Side-chain swaps in a minibinder against CheW

The target is the CheW protein from Leptonema.

Target sequence: MNREFLTWYVGEQIYGLELHRCKEVEKNLRLTPVPNAKTYIAGIVNLRGDVVTVIDLRQLLRKQTIERPERLQIIRLKSTGTQVAVIAEKIDDILSIADESLEPAGAHMEEQEGYYIQYVAITKKGPILILNSERLLAGRN

Starting binder sequence: MKKFLKKYGDKIEDFKDFIEFVKKQYKGEETEEQLKQLIKQFFKLNLGEPITEEEAEEFLELVKSN

Predicted complex (target, then binder):
């Protein structure tokens, strides 16, 4: 059985999200920084009346700090409650990936990555890290 | 105000800059519902400590009173 994934780059790393978990992609956004927020919270943006919190995967997963451009691209998660997006530096593709090509994440990853990554897809482009959208939406204590 | 202050009363100073940020948005064009959305997401996503709608209302009332 195949599932469809939206893929994008953050630096050299390719990430993916199941297409049915993606609400929208928005470009050319300027974020508003939030005081007292952790470094992985890049800021907020108002999208059609919703306040969307934008997460920086470099910071969240690898604790890397890099200068962001003034205008950003994001992938917004589908949600009925908490509104979350992630920064996408470059949209890649929509890929159909067979279930047998998805390896469960966790055991071989650093603790923070293992929490937020659901699968690793092995492709000719290298590993694609499939986000656990439910864990991104839930927050972590 | 009771539930929020019971949980976070001793920590209000830790949120001072966020409180001022919400106050600034309140005086702008953001609605109270948008502000409560912001507050709930701050606690859930930043602190990992989700708060209820009632607690978010209490936080917003704290913002309005200062």
């Amino acid at each position: 059985m195949n599932r469809e994934f939206l893929t994008w780059y953050v630096g050299e790393q390719i990430y993916g999200l199941e297409l049915h978990r993606c609400k929208e992609v928005e470009k050319n956004l300027r974020l508003t920084p939030v005081p007292n927020a952790k470094t992985y919270i890049a800021g907020i943006v108002n999208l059609r009346g919703d306040v969307v919190t934008v997460i920086d995967l470099r910071q969240l997963l690898r604790k890397q700090t890099i200068e962001r451009p003034e205008r950003l691209q994001i992938i917004r998660l589908k949600s009925t409650g908490t509104q979350v997006a992630v920064i996408a530096e470059k949209i890649d593709d929509i890929l159909s990936i067979a279930d047998e090509s998805l390896e469960p994440a966790g055991a071989h990853m650093e603790e923070q990555e293992g929490y937020y990554i659901q699968y690793v897809a092995i492709t000719k482009k290298g590993p694609i890290l499939i986000l656990n959208s439910e864990r991104l939406l839930a927050g972590r204590n | 105000m009771k539930k929020f202050l019971k949980k976070y009363g001793d920590k209000i100073e830790d949120f001072k800059d966020f409180i001022e940020f919400v106050k600034k948005q309140y005086k702008g064009e953001e609605t109270e519902e948008q502000l409560k959305q912001l507050i709930k997401q701050f606690f859930k996503l930043n602190l990992g400590e989700p708060i209820t709608e009632e607690e978010a209302e209490e936080f917003l009332e704290l913002v309005k009173s200062n």

All structures and binding effects here come from computation, and none has been measured.

The first candidate combines the binder swaps Q41N, K44L, N46Q and G48D, and is flagged for a large predicted affinity loss. In the parent sequence, Q41 on helix 3 hydrogen-bonds to the target's T53 and the backbone of V51 and Q83, while K44 bonds to target T82 and the L137 backbone. Asparagine may fall short, and leucine's side chain cannot hydrogen-bond. The candidate cannot be placed reliably on the target, so these explanations remain inferences.

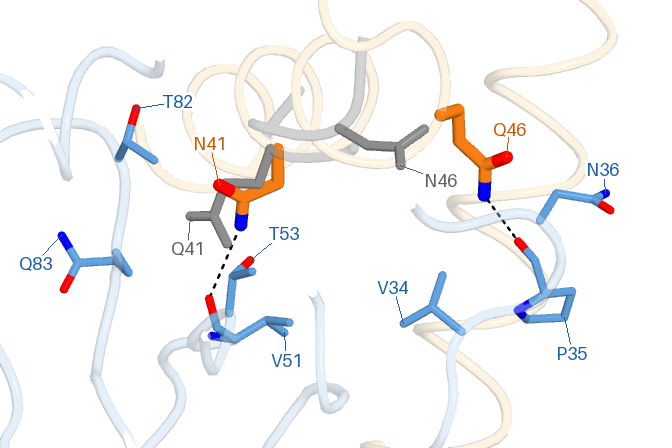
Q41N and N46Q near target N36, V51, T53 and Q83, with old side chains gray, new ones orange and target residues blue. The close-ups each come from a single predicted structure, whose polar contacts are dashed; the text goes by what most predictions agree on, which may be fewer bonds.

For D14T with Q37Y, the predicted binding outlook is strongly negative. Binder D14 only grazes target N36, but Q37 hydrogen-bonds to the target's D50 and the V51 backbone. A rigid tyrosine ring probably cannot reproduce that arrangement, though no dependable complex emerges to show it.

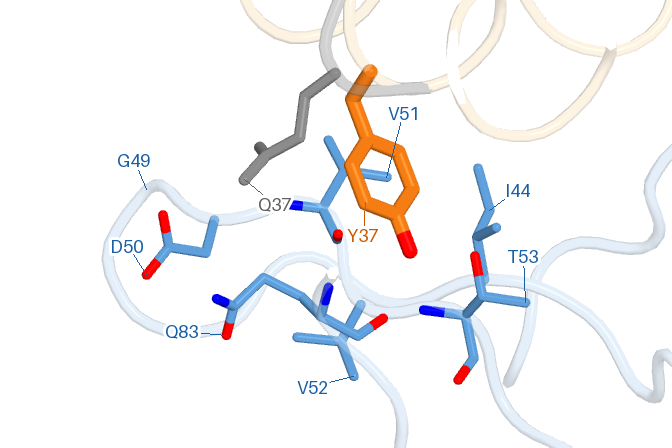
Q37Y laid onto the parent's pose, near target D50 and V51.

The computed effect of D17I with F21Y is highly detrimental. On binder helix 2, D17 brushes target P35 and N36, and F21 rests against T32, V34, P35 and I44. Tyrosine's hydroxyl may be unwelcome on this largely nonpolar patch, but the binding mode becomes uncertain and either swap could be responsible.

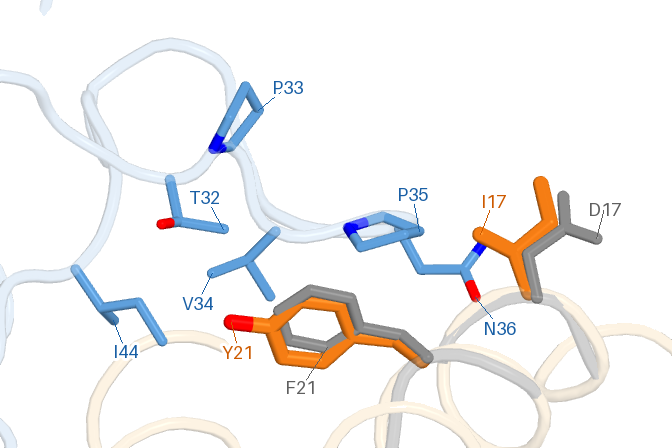
F21Y and D17I laid onto the parent's pose, near target V34, P35, N36 and I44.

Swapped into the parent sequence, K16R, D17K, Q37F and Q41I are predicted to impair binding severely. No trustworthy pose is found. Binder K16 and D17 have only marginal contacts, so the likelier cause is replacing both glutamines with hydrocarbon side chains, which cannot bond to the target strands around V51 and Q83.

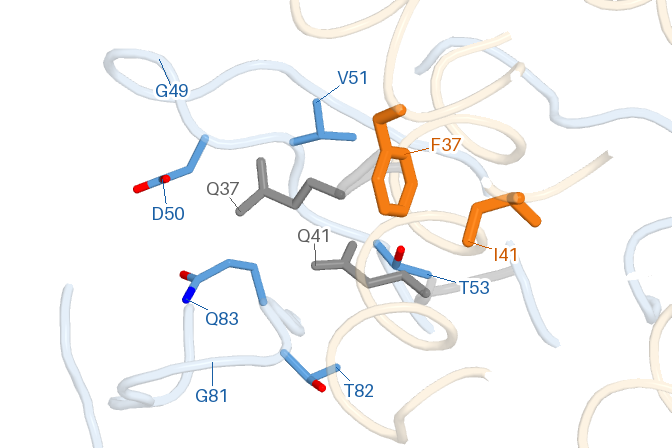
Q41I and Q37F laid onto the parent's pose, near target D50, V51, T53 and Q83.

K16I with Q37L draws a flag for a steep predicted drop in affinity. Leucine is close to glutamine in size and could still lie against target V51, yet the placement is again unreliable. This suggests that binder position 37 needs its amide, although K16I prevents a clean test.

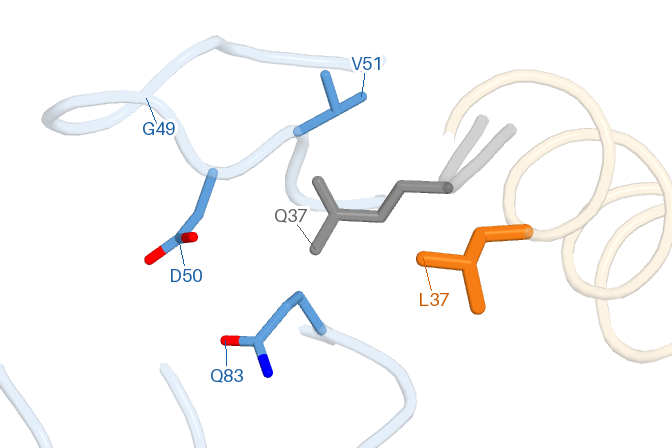
Q37L near target G49, D50 and V51.

With F21M, L45M, N46M and G48K, the modelled outlook for binding is much poorer. The parent's L45 nestles among target T53, T82 and V84, and its N46 touches A37 and bonds to the K38 backbone. Flexible methionines may fill these sites, and that of F21, less snugly, but there is no credible pose to inspect.

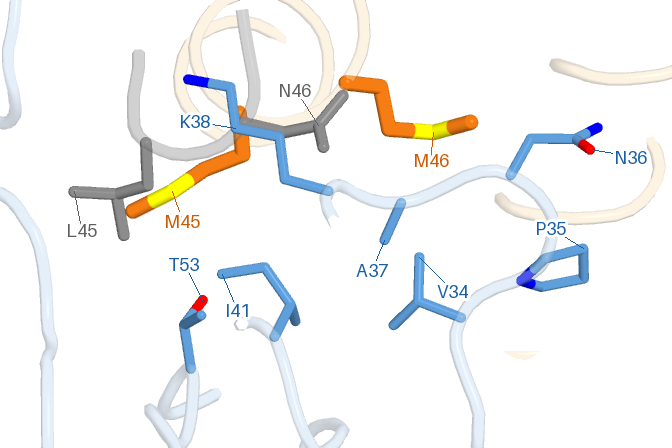
L45M and N46M near target A37, K38, I41 and T53.

The predicted effect of E30D with L38I is markedly unfavorable. Binder E30 reaches from a loop to hydrogen-bond with target N46, and the shorter aspartate keeps no steady contact. I38 still meets target I44 and V51, but binder Q34 loses its bond to the G49 backbone and Q41 no longer leans on Q83. Even conservative swaps seem able to loosen neighboring contacts.

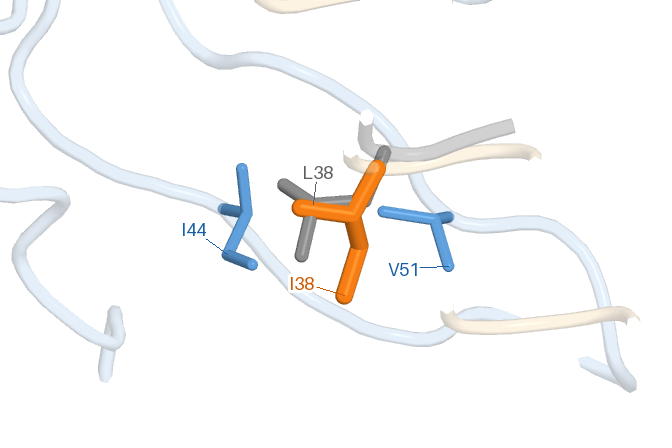
L38I beside target I44 and V51.

Introducing F18Y and L45E is expected to weaken binding greatly. Binder F18 lies against target V34 and N36, while L45 occupies the site beside V84. Burying a carboxylate there would be costly, a plausible cause that the unresolved pose cannot confirm.

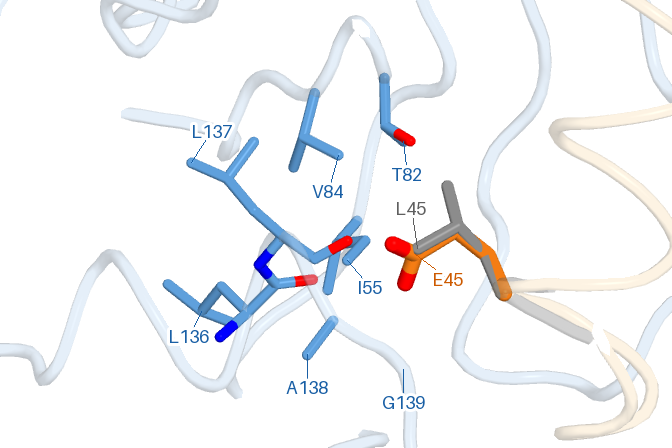
L45E laid onto the parent's pose, near target T82, V84 and L137.

E33K with K44Q is flagged for a predicted affinity gain. Binder Q44 keeps lysine's hydrogen bonds to target T82 and the L137 backbone, and adds one to the A138 backbone. An amide, which both donates and accepts, appears well suited to this end of a target helix. Position 33 has no steady contact before or after, though its charge reversal may also contribute. Both swaps enter the parent sequence.

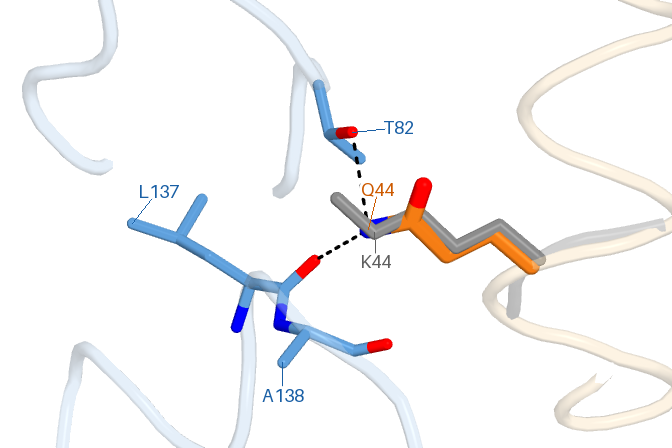
K44Q beside target T82, L137 and A138.

For D17N with F42M, the predicted binding outlook is negative. Binder N17 touches target N36 but loses the backbone hydrogen bond that D17 makes in the current parent. M42 keeps target V34 and trades N36 for I41 and T53, while binder F18 also lets go of N36. The weakened hold on this target loop may explain the decline.

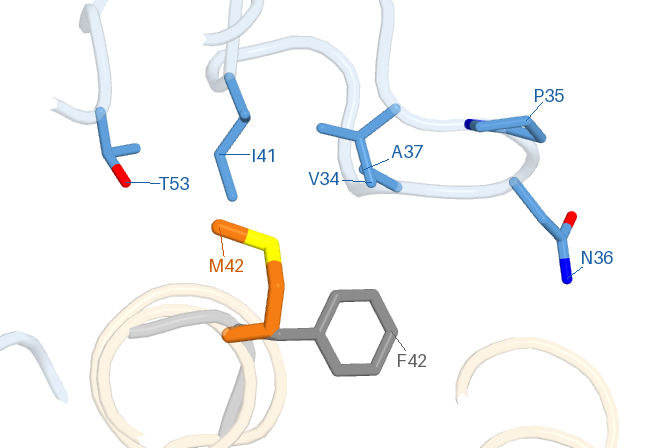
F42M near target V34, N36, I41 and T53.

Together, L38E, F42M, L45Q and G48S have a severely detrimental computed effect. Binder L38 covers target I44, and L45 sits against V84. Making both polar probably strips helix 3 of its hydrophobic footing, and the candidate finds no convincing position on the target.

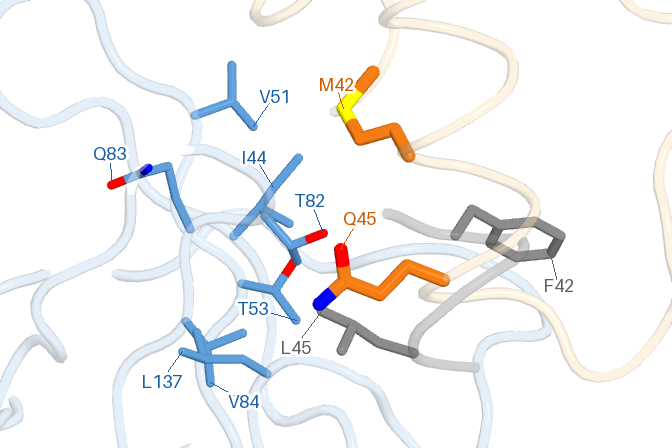
L45Q and F42M near target T53, T82 and V84.

Placed in the parent sequence, F42I and Q44M are predicted to impair binding sharply. Binder I42 retains target V34 but not N36. M44 still contacts A138 but gives up the hydrogen bonds to T82, L137 and A138, and binder Q37 separates from target D50. Nonpolar contact is apparently a poor substitute for these polar links.

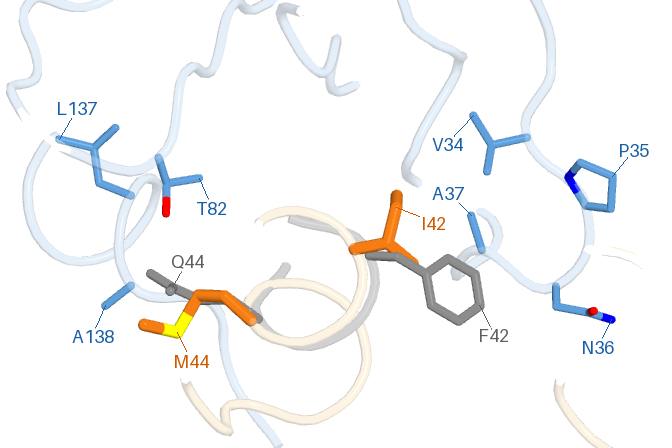
Q44M and F42I near target V34, N36, T82 and A138.

The flag on F18A, F21M, Q41E and L47K is a major predicted loss of affinity. The binder sheds both aromatic rings that face the target's T32 to N36 loop. Glutamate at 41 also lacks the amide hydrogens that glutamine can donate to backbone carbonyls. Either could matter, and the modelled placement is too uncertain to say.

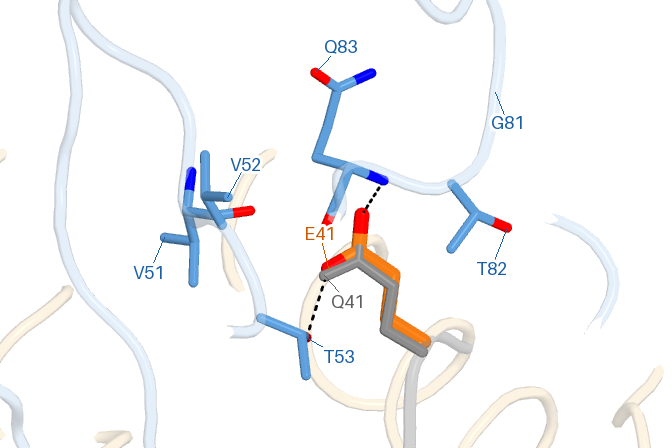
Q41E near target V51, T53 and Q83.

K16F, F21L, Q34E and L38V give a very poor predicted binding outlook. Binder L21 holds target T32 but loses P35 and I44, and V38 moves from I44 to V51. E34 forfeits glutamine's bonds to target N46 and the G49 backbone, while F16 finds no steady partner. The binder shifts, and new hydrogen bonds from its D14 and Q25 apparently fail to compensate. Smaller side chains may simply leave target I44 uncovered.

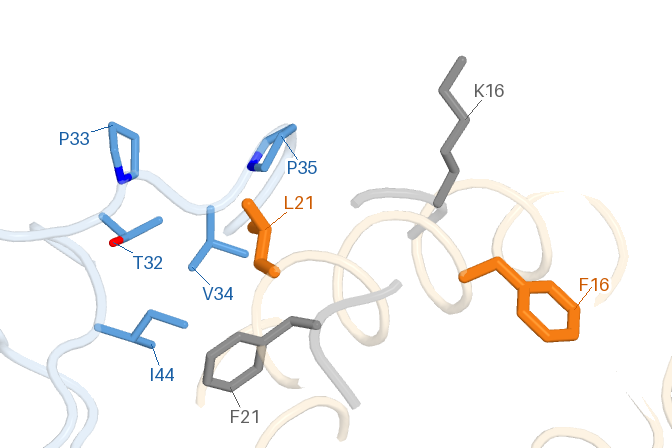
F21L and K16F near target T32, P35 and I44, with the old binder laid onto the new pose.

The computed effect of D17E, Y26E, E29G and L47V is favorable. The longer E17 hydrogen-bonds to target N36 through its side chain, where D17 used its backbone. The other swapped residues make no steady target contact. Binder F21 gains target P33 and V34, and E30 bonds to target N46, although Q34 loses that bond and F18 loses N36. Glutamate's reach may help, but no swap can be credited alone. All are carried forward.

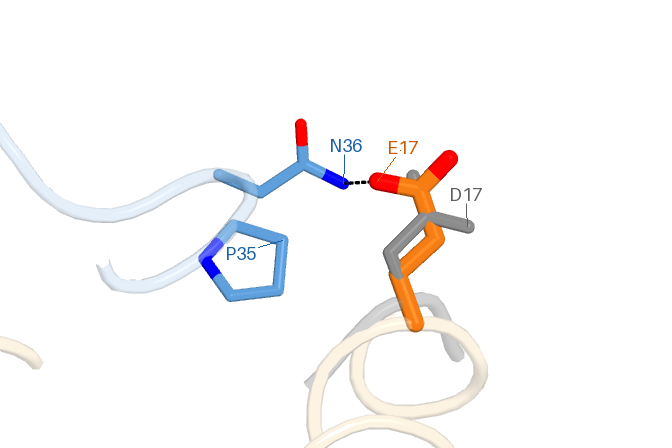
D17E beside target P35 and N36.

Swapped into this parent sequence, F42Y and S65A leave predicted binding about the same. Binder Y42 lies against target V34 as phenylalanine does, so the ring seems to suffice and the hydroxyl adds no evident contact. Position 65, on helix 4, has no steady contact either way. Neither swap is kept.

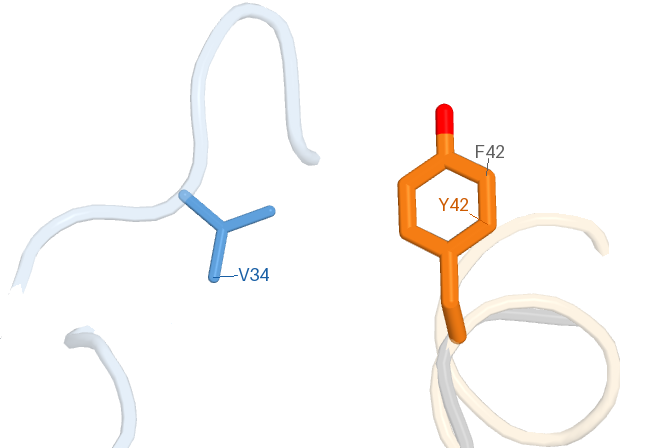
F42Y beside target V34.

The best design overall is the starting binder with D17E, Y26E, E29G, E33K, K44Q and L47V. It is predicted to bind better than the start, and in its confidently modelled complex binder K33 also forms a salt bridge with target D50.

Final binder sequence: MKKFLKKYGDKIEDFKEFIEFVKKQEKGGETEKQLKQLIKQFFQLNVGEPITEEEAEEFLELVKSN

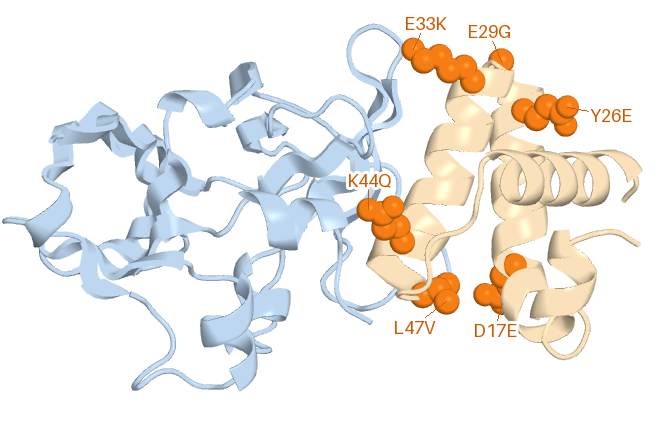
The whole final complex, with the target pale blue, the binder pale orange and side chains that differ from the start as orange spheres.

Against CheW, the predictions favor a row of glutamines on binder helix 3: Q34 for the target's G49 backbone, Q37 for D50 and V51, Q41 for V51, T53 and Q83, and Q44 for T82, L137 and A138. They favor hydrophobic support from binder F18 and F21 on the loop around target V34, a phenylalanine or tyrosine at 42, L38 on target I44, and L45 beside V84. At the edges, they favor binder E17 reaching target N36, E30 reaching target N46, K33 near D50, and N46 bonding to the target's K38 backbone.

The modelled results argue against making the glutamines nonpolar or acidic, putting polar side chains at 38 or 45, shrinking the aromatic rings, and shortening E30 or Q41. Because every candidate combines swaps, each preference for a single position remains an inference.